# Mutating a Nanobody against Gas Vesicle Protein F

The target is gas vesicle protein F from Cyanobacteriota.

Target sequence: MSSGLYLYGIFPDPIPETVTLQGLDSQLVYSQIIDGFTFLYSEAKQEKYLASRRNLISHEKVLEQAMHAGFRTLLPLRFGLVVKNWETVVTQLLQPYKAQLRELFQKLAGRREVSVKIFWDSKAELQAMMDSHQDLKQKRDQMEGKALSMEEVIHIGQLIESNLLSRKESIIQVFFDELKPLADEVIESDPMTEDMIYNAAFLIPWENESIFSQQVESIDHKFDERLRIRYNNFTAPYTFAQIS

Starting nanobody, with residues numbered sequentially along the chain: QVQLVESGGGSVQAGGSLRLSCAASGYIFSTLFMGWFRQAPGKEREGVAALLTSSGSPYYADSVKGRFTVSLDNAKNTVYLQMNSLKPEDTALYYCAALPHPDYEAFSAEYYDYWGQGTQVTVSA

Predicted structure:
């Protein structure tokens, strides 16, 4: 029995019934238009859905298929959002945010979100840096087996940290300089894992993706493919579809 | 922009309790998980707890299961981490994070795009 409405996304344009979409639990996905906004939904079979790989893929696939069908401007809704009825949708999701939704869809029209996450092996990069910097290697070798002052230990550590940061900044700068000109907006997030050195989302004109993709590949070759790059070139705009 | 602000860190004796808070601002319709991570000096950042924002369903790392509880206050857009029976090994900088994409890896930090500044938790023997 239905537990309410499972919502996938909000669109500024009507989506024709000839666009056939299948969602979680192999259910049909319907559209509902309210005050000029289109909601994609299914009848919910559960109040709460497990964030299994199958269910997450089913949710994402609905949005991807709508985008492939030409409905590229959207606010993706989070996985597992079940709302009791359309009255609740109107009062909680639409009415409080109507002006912001229109402003958002104006920003997103004709654009797409792509994301770039760059990783390196921090231990291997540190070792390669030590091997290639003769003066640091000499200082380490001179100090092995010796009683070191606190000042000497701090100095060596600062040199190592400084060189590693400089190498990271050099890599990041190349990506930023080459990719930023292709984008209308960039949101950079602090890399919060040991091996992540860059995390950014780019809002680009739809037609720029092929050039953007080529630039990412070109830059990767400049670093002898020592980097692991996660490039997501086709996704709903989870980063840029934010309402303030 | 989603913004996350942690609070509630501090020093406590082993066996004690602390409650961390993470206030979220911004429009969070797209956020899949809110998670807590921690990083001790010289160690890798590790996932501690995560909460599926749509249902409130919690997930825990084995090292904290039974001792820590994650919860969400929808009215305040605030995620809590209740930490009980604290051990010196729990000493770390604790981060709140948000995962907006439908990626499956709730404890993999590489999927989280929004992070707080962190709050220090120190557990003395």
């Amino acid at each position: 029995m239905s537990s309410g409405l499972y919502l996938y996304g909000i669109f500024p344009d009507p989506i024709p019934e000839t666009v056939t979409l299948q969602g979680l639990d192999s259910q049909l996905v319907y559209s509902q238009i309210i005050d000029g906004f289109t909601f994609l939904y299914s009848e919910a079979k559960q109040e709460k859905y497990l964030a299994s790989r199958r269910n997450l893929i089913s949710h994402e696939k609905v949005l991807e298929q709508a985008m492939h069908a030409g409905f590229r401007t959207l606010l993706p809704l989070r996985f597992g959002l079940v709302v009791k009825n359309w009255e609740t949708v109107v009062t909680q999701l639409l009415q409080p945010y109507k002006a912001q939704l229109r402003e958002l869809f104006q920003k997103l029209a004709g654009r797409r979100e792509v994301s770039v996450k760059i990783f390196w092996d921090s231990k291997a990069e540190l070792q390669a840096m030590m091997d290639s910097h003769q003066d640091l290697k000499q200082k380490r070798d001179q100090m092995e087996g010796k009683a070191l002052s606190m000042e000497e230990v701090i100095h060596i550590g600062q040199l190592i940290e400084s060189n590693l940061l400089s190498r990271k900044e050099s890599i990041i700068q190349v990506f930023f300089d080459e990719l930023k000109p292709l984008a209308d907006e960039v949101i950079e997030s602090d890399p919060m894992t040991e091996d992540m050195i860059y995390n950014a989302a780019f809002l680009i004109p739809w037609e720029n993706e092929s050039i953007f993709s080529q630039q990412v590949e070109s830059i990767d070759h400049k670093f002898d493919e020592r980097l692991r790059i996660r490039y997501n070139n086709f996704t709903a705009p989870y980063t840029f579809a934010q309402i303030s | 922009q989603v913004q996350l602000v942690e609070s509630g860190g501090g020093s406590v004796q082993a066996g004690g309790s602390l409650r961390l808070s993470c206030a979220a601002s911004g429009y969070i319709f797209s956020t899949l998980f809110m998670g807590w991570f921690r990083q001790a000096p010289g160690k890798e950042r590790e996932g501690v707890a995560a909460l599926l924002t749509s249902s409130g369903s919690p997930y825990y790392a084995d090292s904290v299961k039974g001792r820590f509880t994650v919860s969400l206050d929808n009215a305040k857009n605030t995620v809590y981490l209740q930490m009980n029976s604290l051990k010196p090994e729990d000493t770390a900088l604790y981060y709140c994070a948000a995962l907006p994409h439908p990626d499956y890896e709730a404890f993999s930090a590489e999927y989280y795009d929004y992070w707080g500044q962190g709050t220090q938790v120190t557990v003395s023997a």

No nanobody described here was made or assayed; the structures and the effects on binding are all computed predictions.

## S30Q/S54A

S30Q in CDR1 and S54A in CDR2 together rank worse than the starting design, which stays the current lead. In that lead, the side chain of S30 hydrogen-bonds to the backbone of the target's P76, and that of S54 does the same with F79 while resting against G80. The model finds no reliable placement for the variant, so its new contacts are unknown. One likely factor is that alanine has no polar group to replace the serine's bond to F79.

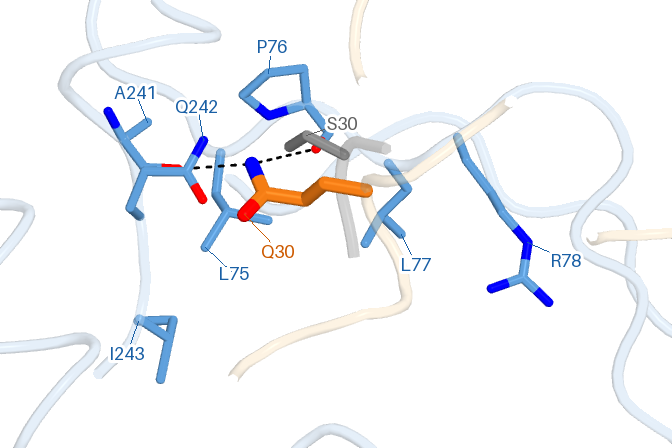
S30Q seen close up, with the old serine in gray, the new glutamine in orange and target residues, including P76, L77 and R78, in blue. Here and below, any dashes link polar atoms that lie close in one sampled model; the text follows the consensus of the predictions, so the two can differ.

## T53V/P100L

T53V in CDR2 and P100L in CDR3 are predicted to strengthen binding greatly, and the pair becomes the current lead. Residue 53 lies against the target's R78 both before and after. P100 makes only slight contact with Y238, whereas L100 packs firmly against it. Elsewhere, the backbone of T31 gains a hydrogen bond to R78, and Y27 loses its contact with I243. The larger greasy surface offered to Y238 probably contributes, though the two mutations are not tested apart.

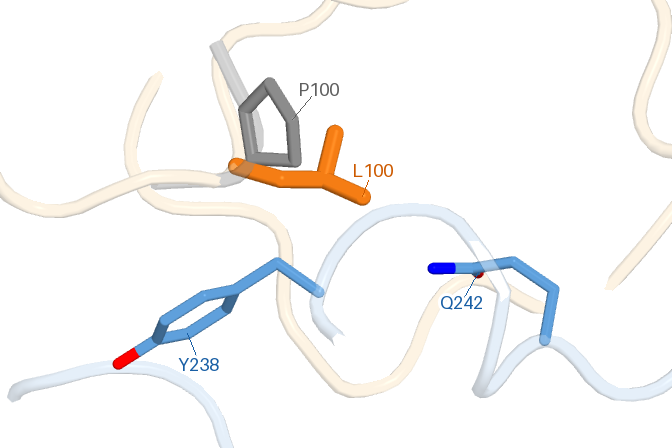
P100L beside the target's Y238 and Q242.

## I28L/S57A/Y104L

I28L in CDR1, S57A in CDR2 and Y104L in CDR3 rank better as a set and are carried forward. Their own contacts hardly move: residue 28 keeps its backbone hydrogen bond to the target's R78, residue 57 has no lasting contact in either version, and residue 104 still sits against R53 and L56. Nearby, Y27 gains L93 while T31 loses its bond to R78. These small shifts do not clearly explain the gain.

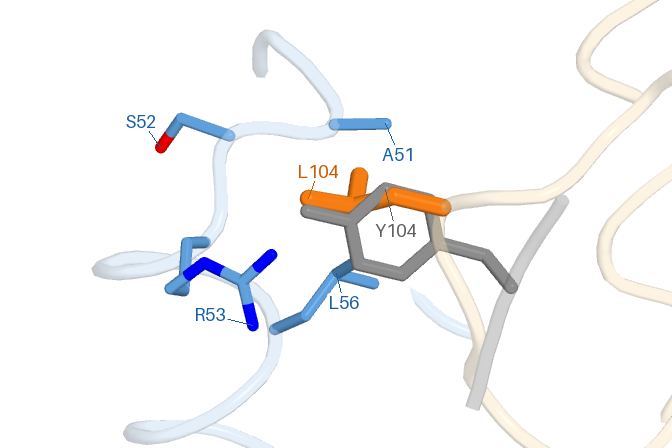
Y104L near the target's A51, S52, R53 and L56.

## Y27R/L28P

Y27R and L28P, neighbors in CDR1, are expected to hurt binding badly, so the current lead stands. Y27 packs against the target's L93 and Y97. R27 gives up L93 but keeps Y97, adds a hydrogen bond to it, and pairs backbone to backbone with I243. P28 retains the backbone bond to R78, and F29 picks up L93. On paper this is a fair exchange, so the contacts do not account for the large drop.

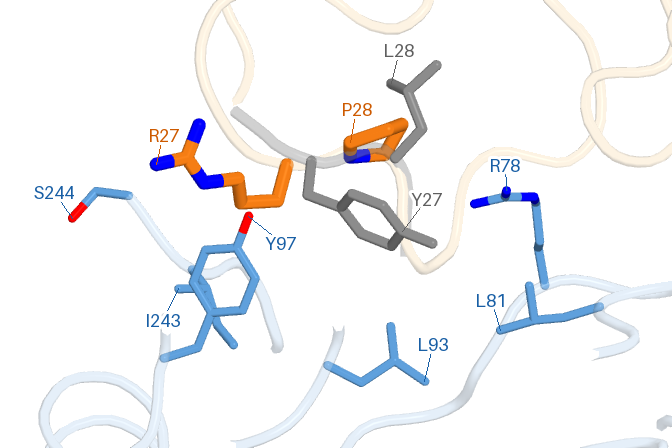
Y27R and L28P with the target's R78, L93, Y97 and I243.

## Y27S/F29K

Y27S and F29K, both in CDR1, rank far lower than the current lead, which is kept. Y27 covers the target's L93 and Y97. F29 lies among L75, L77, Y97 and I243, and its backbone pairs with R78. No dependable pose emerges for the variant. A plausible reason is that two aromatic rings are lost from a largely greasy patch, one to a small polar residue and the other to a charged one.

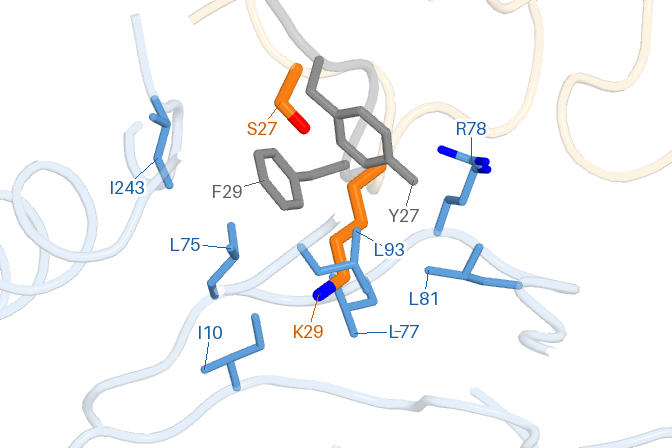
Y27S and F29K laid onto the earlier design's pose, near the target's L75, L77, L93 and I243.

## V53T/L100P

V53T in CDR2 and L100P in CDR3 restore the starting residues at both positions, and binding is predicted to weaken greatly; the current lead remains. V53 rests on the target's R78 and L100 on Y238, but the variant's own contacts cannot be read with confidence. The result agrees with the earlier gain from the opposite changes. Proline's smaller greasy surface against Y238 may be part of it, but the pair again moves together.

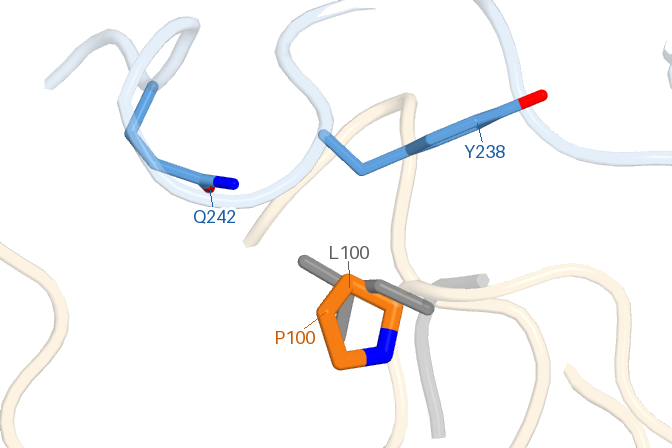
L100P beside the target's Y238 and Q242.

## H101Y/E110D/Y111L

H101Y, E110D and Y111L, all in CDR3, are together expected to hurt binding severely, and none is adopted. Y101 keeps the hydrogen bond to the target's E113 and the packing on Y238, and adds T235 and T239. D110 holds its backbone bond to K117 and its contact with F119, and gains T193 and M196, but loses the salt bridge to R230. L111 scarcely meets R230, which Y111 had packed against. Weaker engagement of this arginine is the likeliest cause.

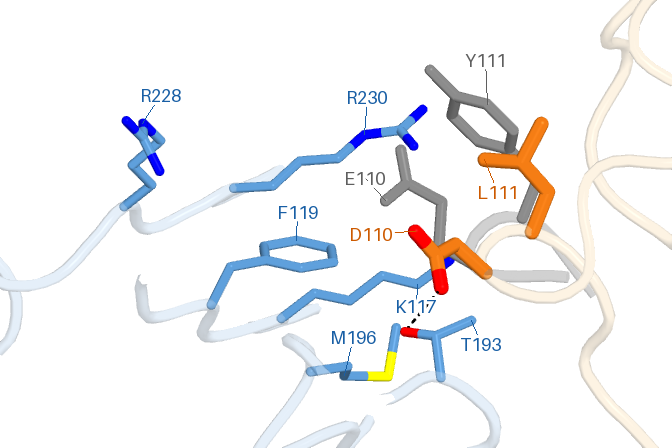
E110D and Y111L around the target's K117, F119, T193, M196 and R230.

## S30I/D113N

S30I in CDR1 and D113N in CDR3 rank far worse, leaving the current lead in place. S30 bonds through its side chain to the backbone of the target's P76 and also touches Y238; D113 uses its backbone to bond to S189. The variant has no trustworthy pose. Isoleucine's side chain cannot hydrogen-bond, which may explain some of the loss, but the share due to D113N is unknown.

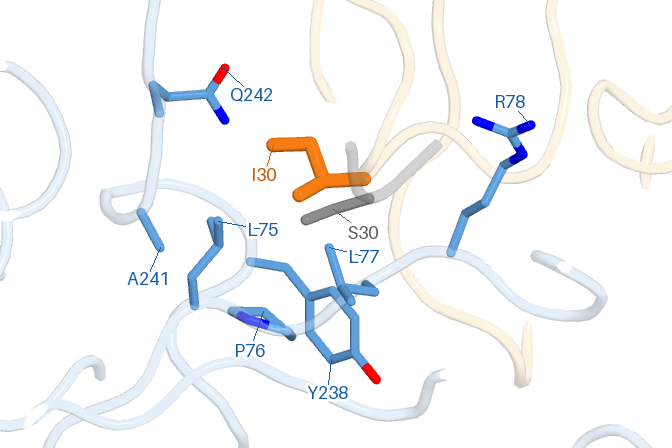
S30I near the target's P76, R78, Y238 and Q242.

## T31V/L32N/L100V

T31V and L32N in CDR1, with L100V in CDR3, make almost no predicted difference, and the current lead is retained. V31 grazes the target's R78 just as T31 did. L32 packs on L56 and F79, while N32 lies on R78 and hydrogen-bonds to the backbone of F79. V100 still covers Y238. F29 loses L75 and L77, while Y27 gains L75. The new polar contact at position 32 may offset the greasy ones given up.

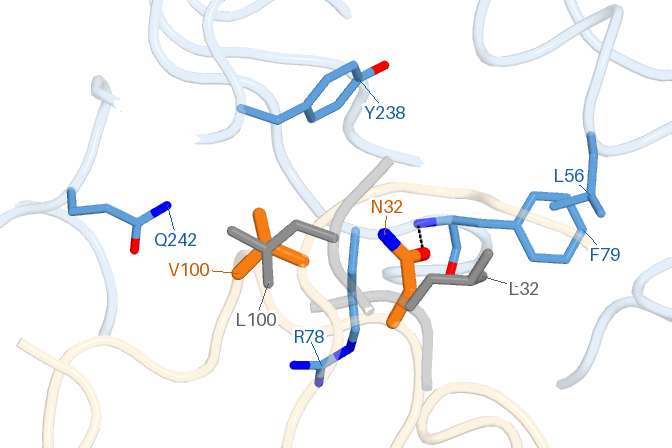
L32N and L100V with the target's L56, R78, F79 and Y238.

## S55Y/P102L

S55Y in CDR2 and P102L in CDR3 rank level with the current lead and are not carried forward. S55 touches only the target's K48; Y55 adds Y49 and G80, with hydrogen bonds to the backbone of both. L102 keeps E60 and Y238 and extends to L56 and H59. Meanwhile, E110 loses its salt bridge to R230, and H101 its bond to E113. Those losses may cancel the wider contact.

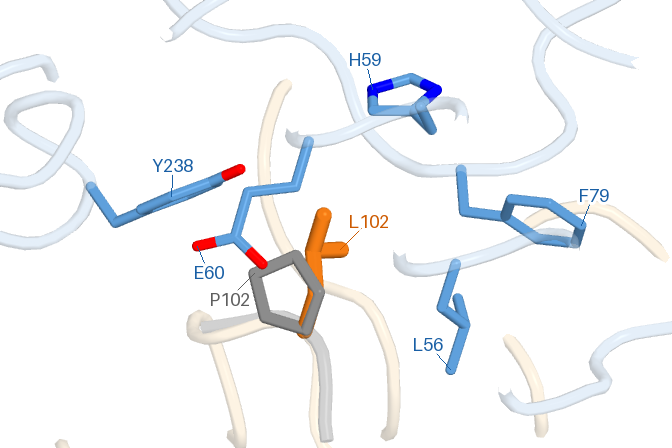
P102L near the target's L56, H59, E60 and Y238.

## F29W/S55N/E110I

F29W in CDR1, S55N in CDR2 and E110I in CDR3 are predicted to weaken binding, so the current lead holds. W29 keeps the backbone pairing with the target's R78 but exchanges L75, L77, Y97 and I243 for L93 alone. N55 stays on K48 and adds a hydrogen bond to the backbone of Y49. I110 touches only M196, losing K117, F119 and the salt bridge to R230. Isoleucine carries no charge to answer that arginine, a probable part of the cost.

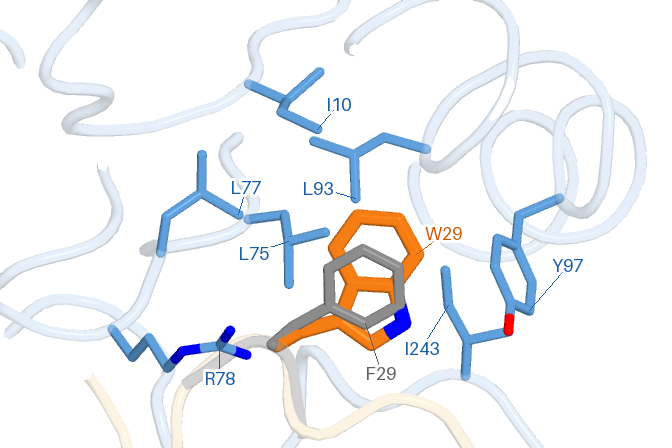
F29W among the target's L75, L77, L93, Y97 and I243.

## Y27R/F29S/S30I

Y27R, F29S and S30I, three CDR1 mutations, rank far lower, and the current lead is unchanged. They replace the ring on the target's L93 and Y97, the ring amid L75, L77, Y97 and I243, and the serine bonded to the backbone of P76. The variant's pose is too uncertain to interpret. Serine is much smaller than phenylalanine and probably leaves that greasy patch poorly covered.

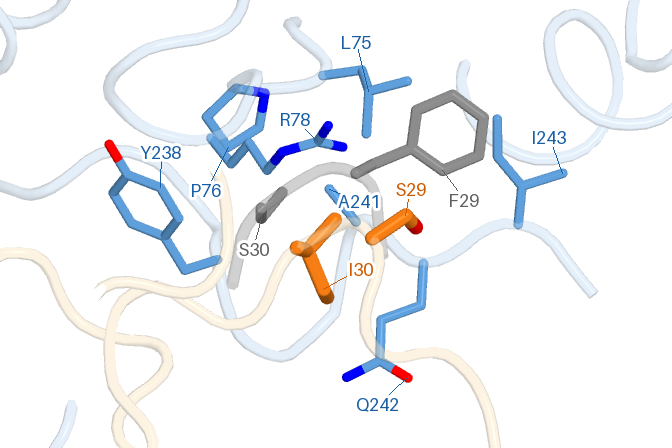
F29S and S30I near the target's L75, P76, R78, Y238 and I243.

## Y27K/L104Q

Y27K in CDR1 and L104Q in CDR3 are expected to help, and the pair becomes the current lead. K27 stays against the target's Y97, leaves L93, and gains I243 and S244, including backbone pairing with I243. Q104 has no lasting contact, whereas L104 had rested on R53 and L56. F29 takes up L93 but releases L75 and L77. Lysine's long chain can pack while its charged end stays in water, which may suit this spot.

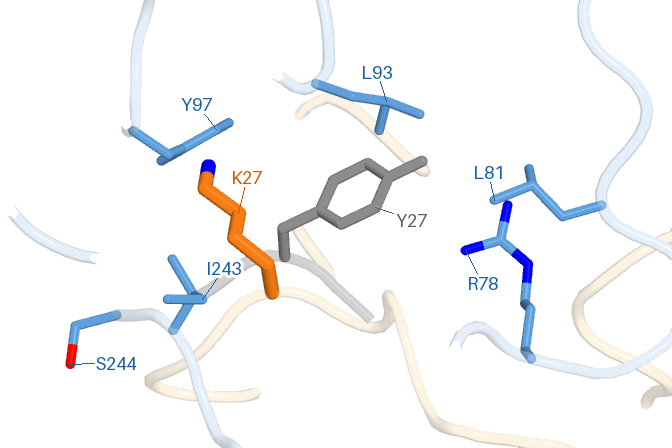
Y27K with the target's L93, Y97, I243 and S244.

## L28K/L52I/S54G

L28K in CDR1, with L52I and S54G in CDR2, is predicted to weaken binding greatly, and the current lead survives. L28 bonds through its backbone to the target's R78, L52 packs on A51, and S54 bonds to the backbone of F79 beside G80. The variant yields no reliable pose. Glycine has no side chain with which to keep the bond to F79, a likely contributor among three mutations.

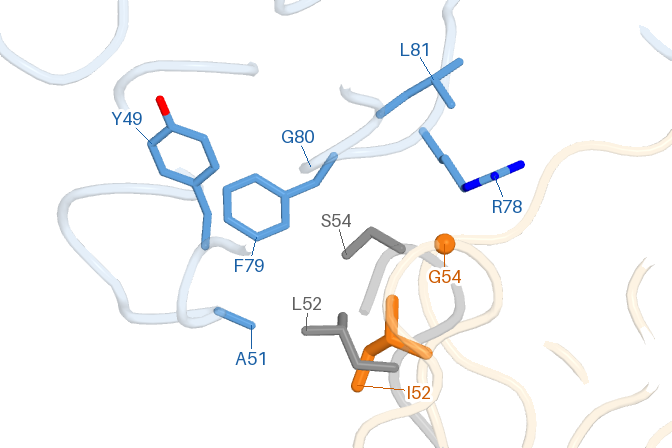
L52I and S54G laid onto the earlier design's pose, near the target's A51, F79 and G80.

## S55W/Y59N

S55W and Y59N, both in CDR2, rank far worse, and neither is kept. S55 sits on the target's K48, and Y59 only skims A51. With no clear placement for the variant, the contacts cannot explain the drop, though tryptophan's bulk may be hard to fit where serine sits.

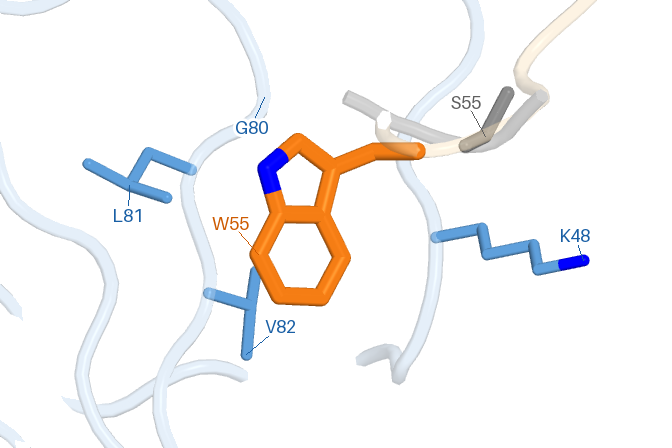
S55W near the target's K48, G80, L81 and V82.

## The final design

The best design overall is the lead set by Y27K/L104Q, which also carries I28L, T53V, S57A and P100L. It is predicted to bind far better than the starting nanobody.

Final nanobody sequence: QVQLVESGGGSVQAGGSLRLSCAASGKLFSTLFMGWFRQAPGKEREGVAALLVSSGAPYYADSVKGRFTVSLDNAKNTVYLQMNSLKPEDTALYYCAALLHPDQEAFSAEYYDYWGQGTQVTVSA

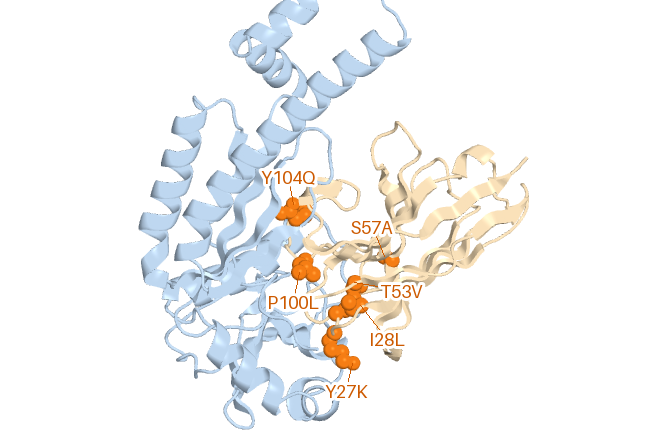
The whole final complex, with the target in pale blue, the binder in pale orange and the side chains that differ from the start as orange spheres.

## What this target wants from a binder

The predictions favor a greasy side chain at position 100 to cover the target's Y238: leucine accompanies the largest gain, and valine holds level in a mixed set. Valine at 53, against R78, travels with leucine, so its own worth is unresolved.

In CDR1, position 29 favors phenylalanine in its greasy patch; lysine, serine and tryptophan all appear in losing sets. Position 27 seems to want a long side chain that can lie on Y97. Tyrosine and lysine both serve, serine does not in its one combination, and arginine's two failures each come with other risky changes.

Small, hydrogen-bonding serines are favored at 30 and 54, facing the backbones of P76 and F79; every replacement tried falls in a losing set. Glutamate at 110 is favored for its reach to R230, since both aspartate and isoleucine lose that salt bridge. Position 55 accepts tyrosine without gain, but tryptophan is best avoided. Position 104 appears tolerant, as tyrosine, leucine and glutamine all occur in successive leads. Because mutations were always tested in groups, each of these preferences remains provisional.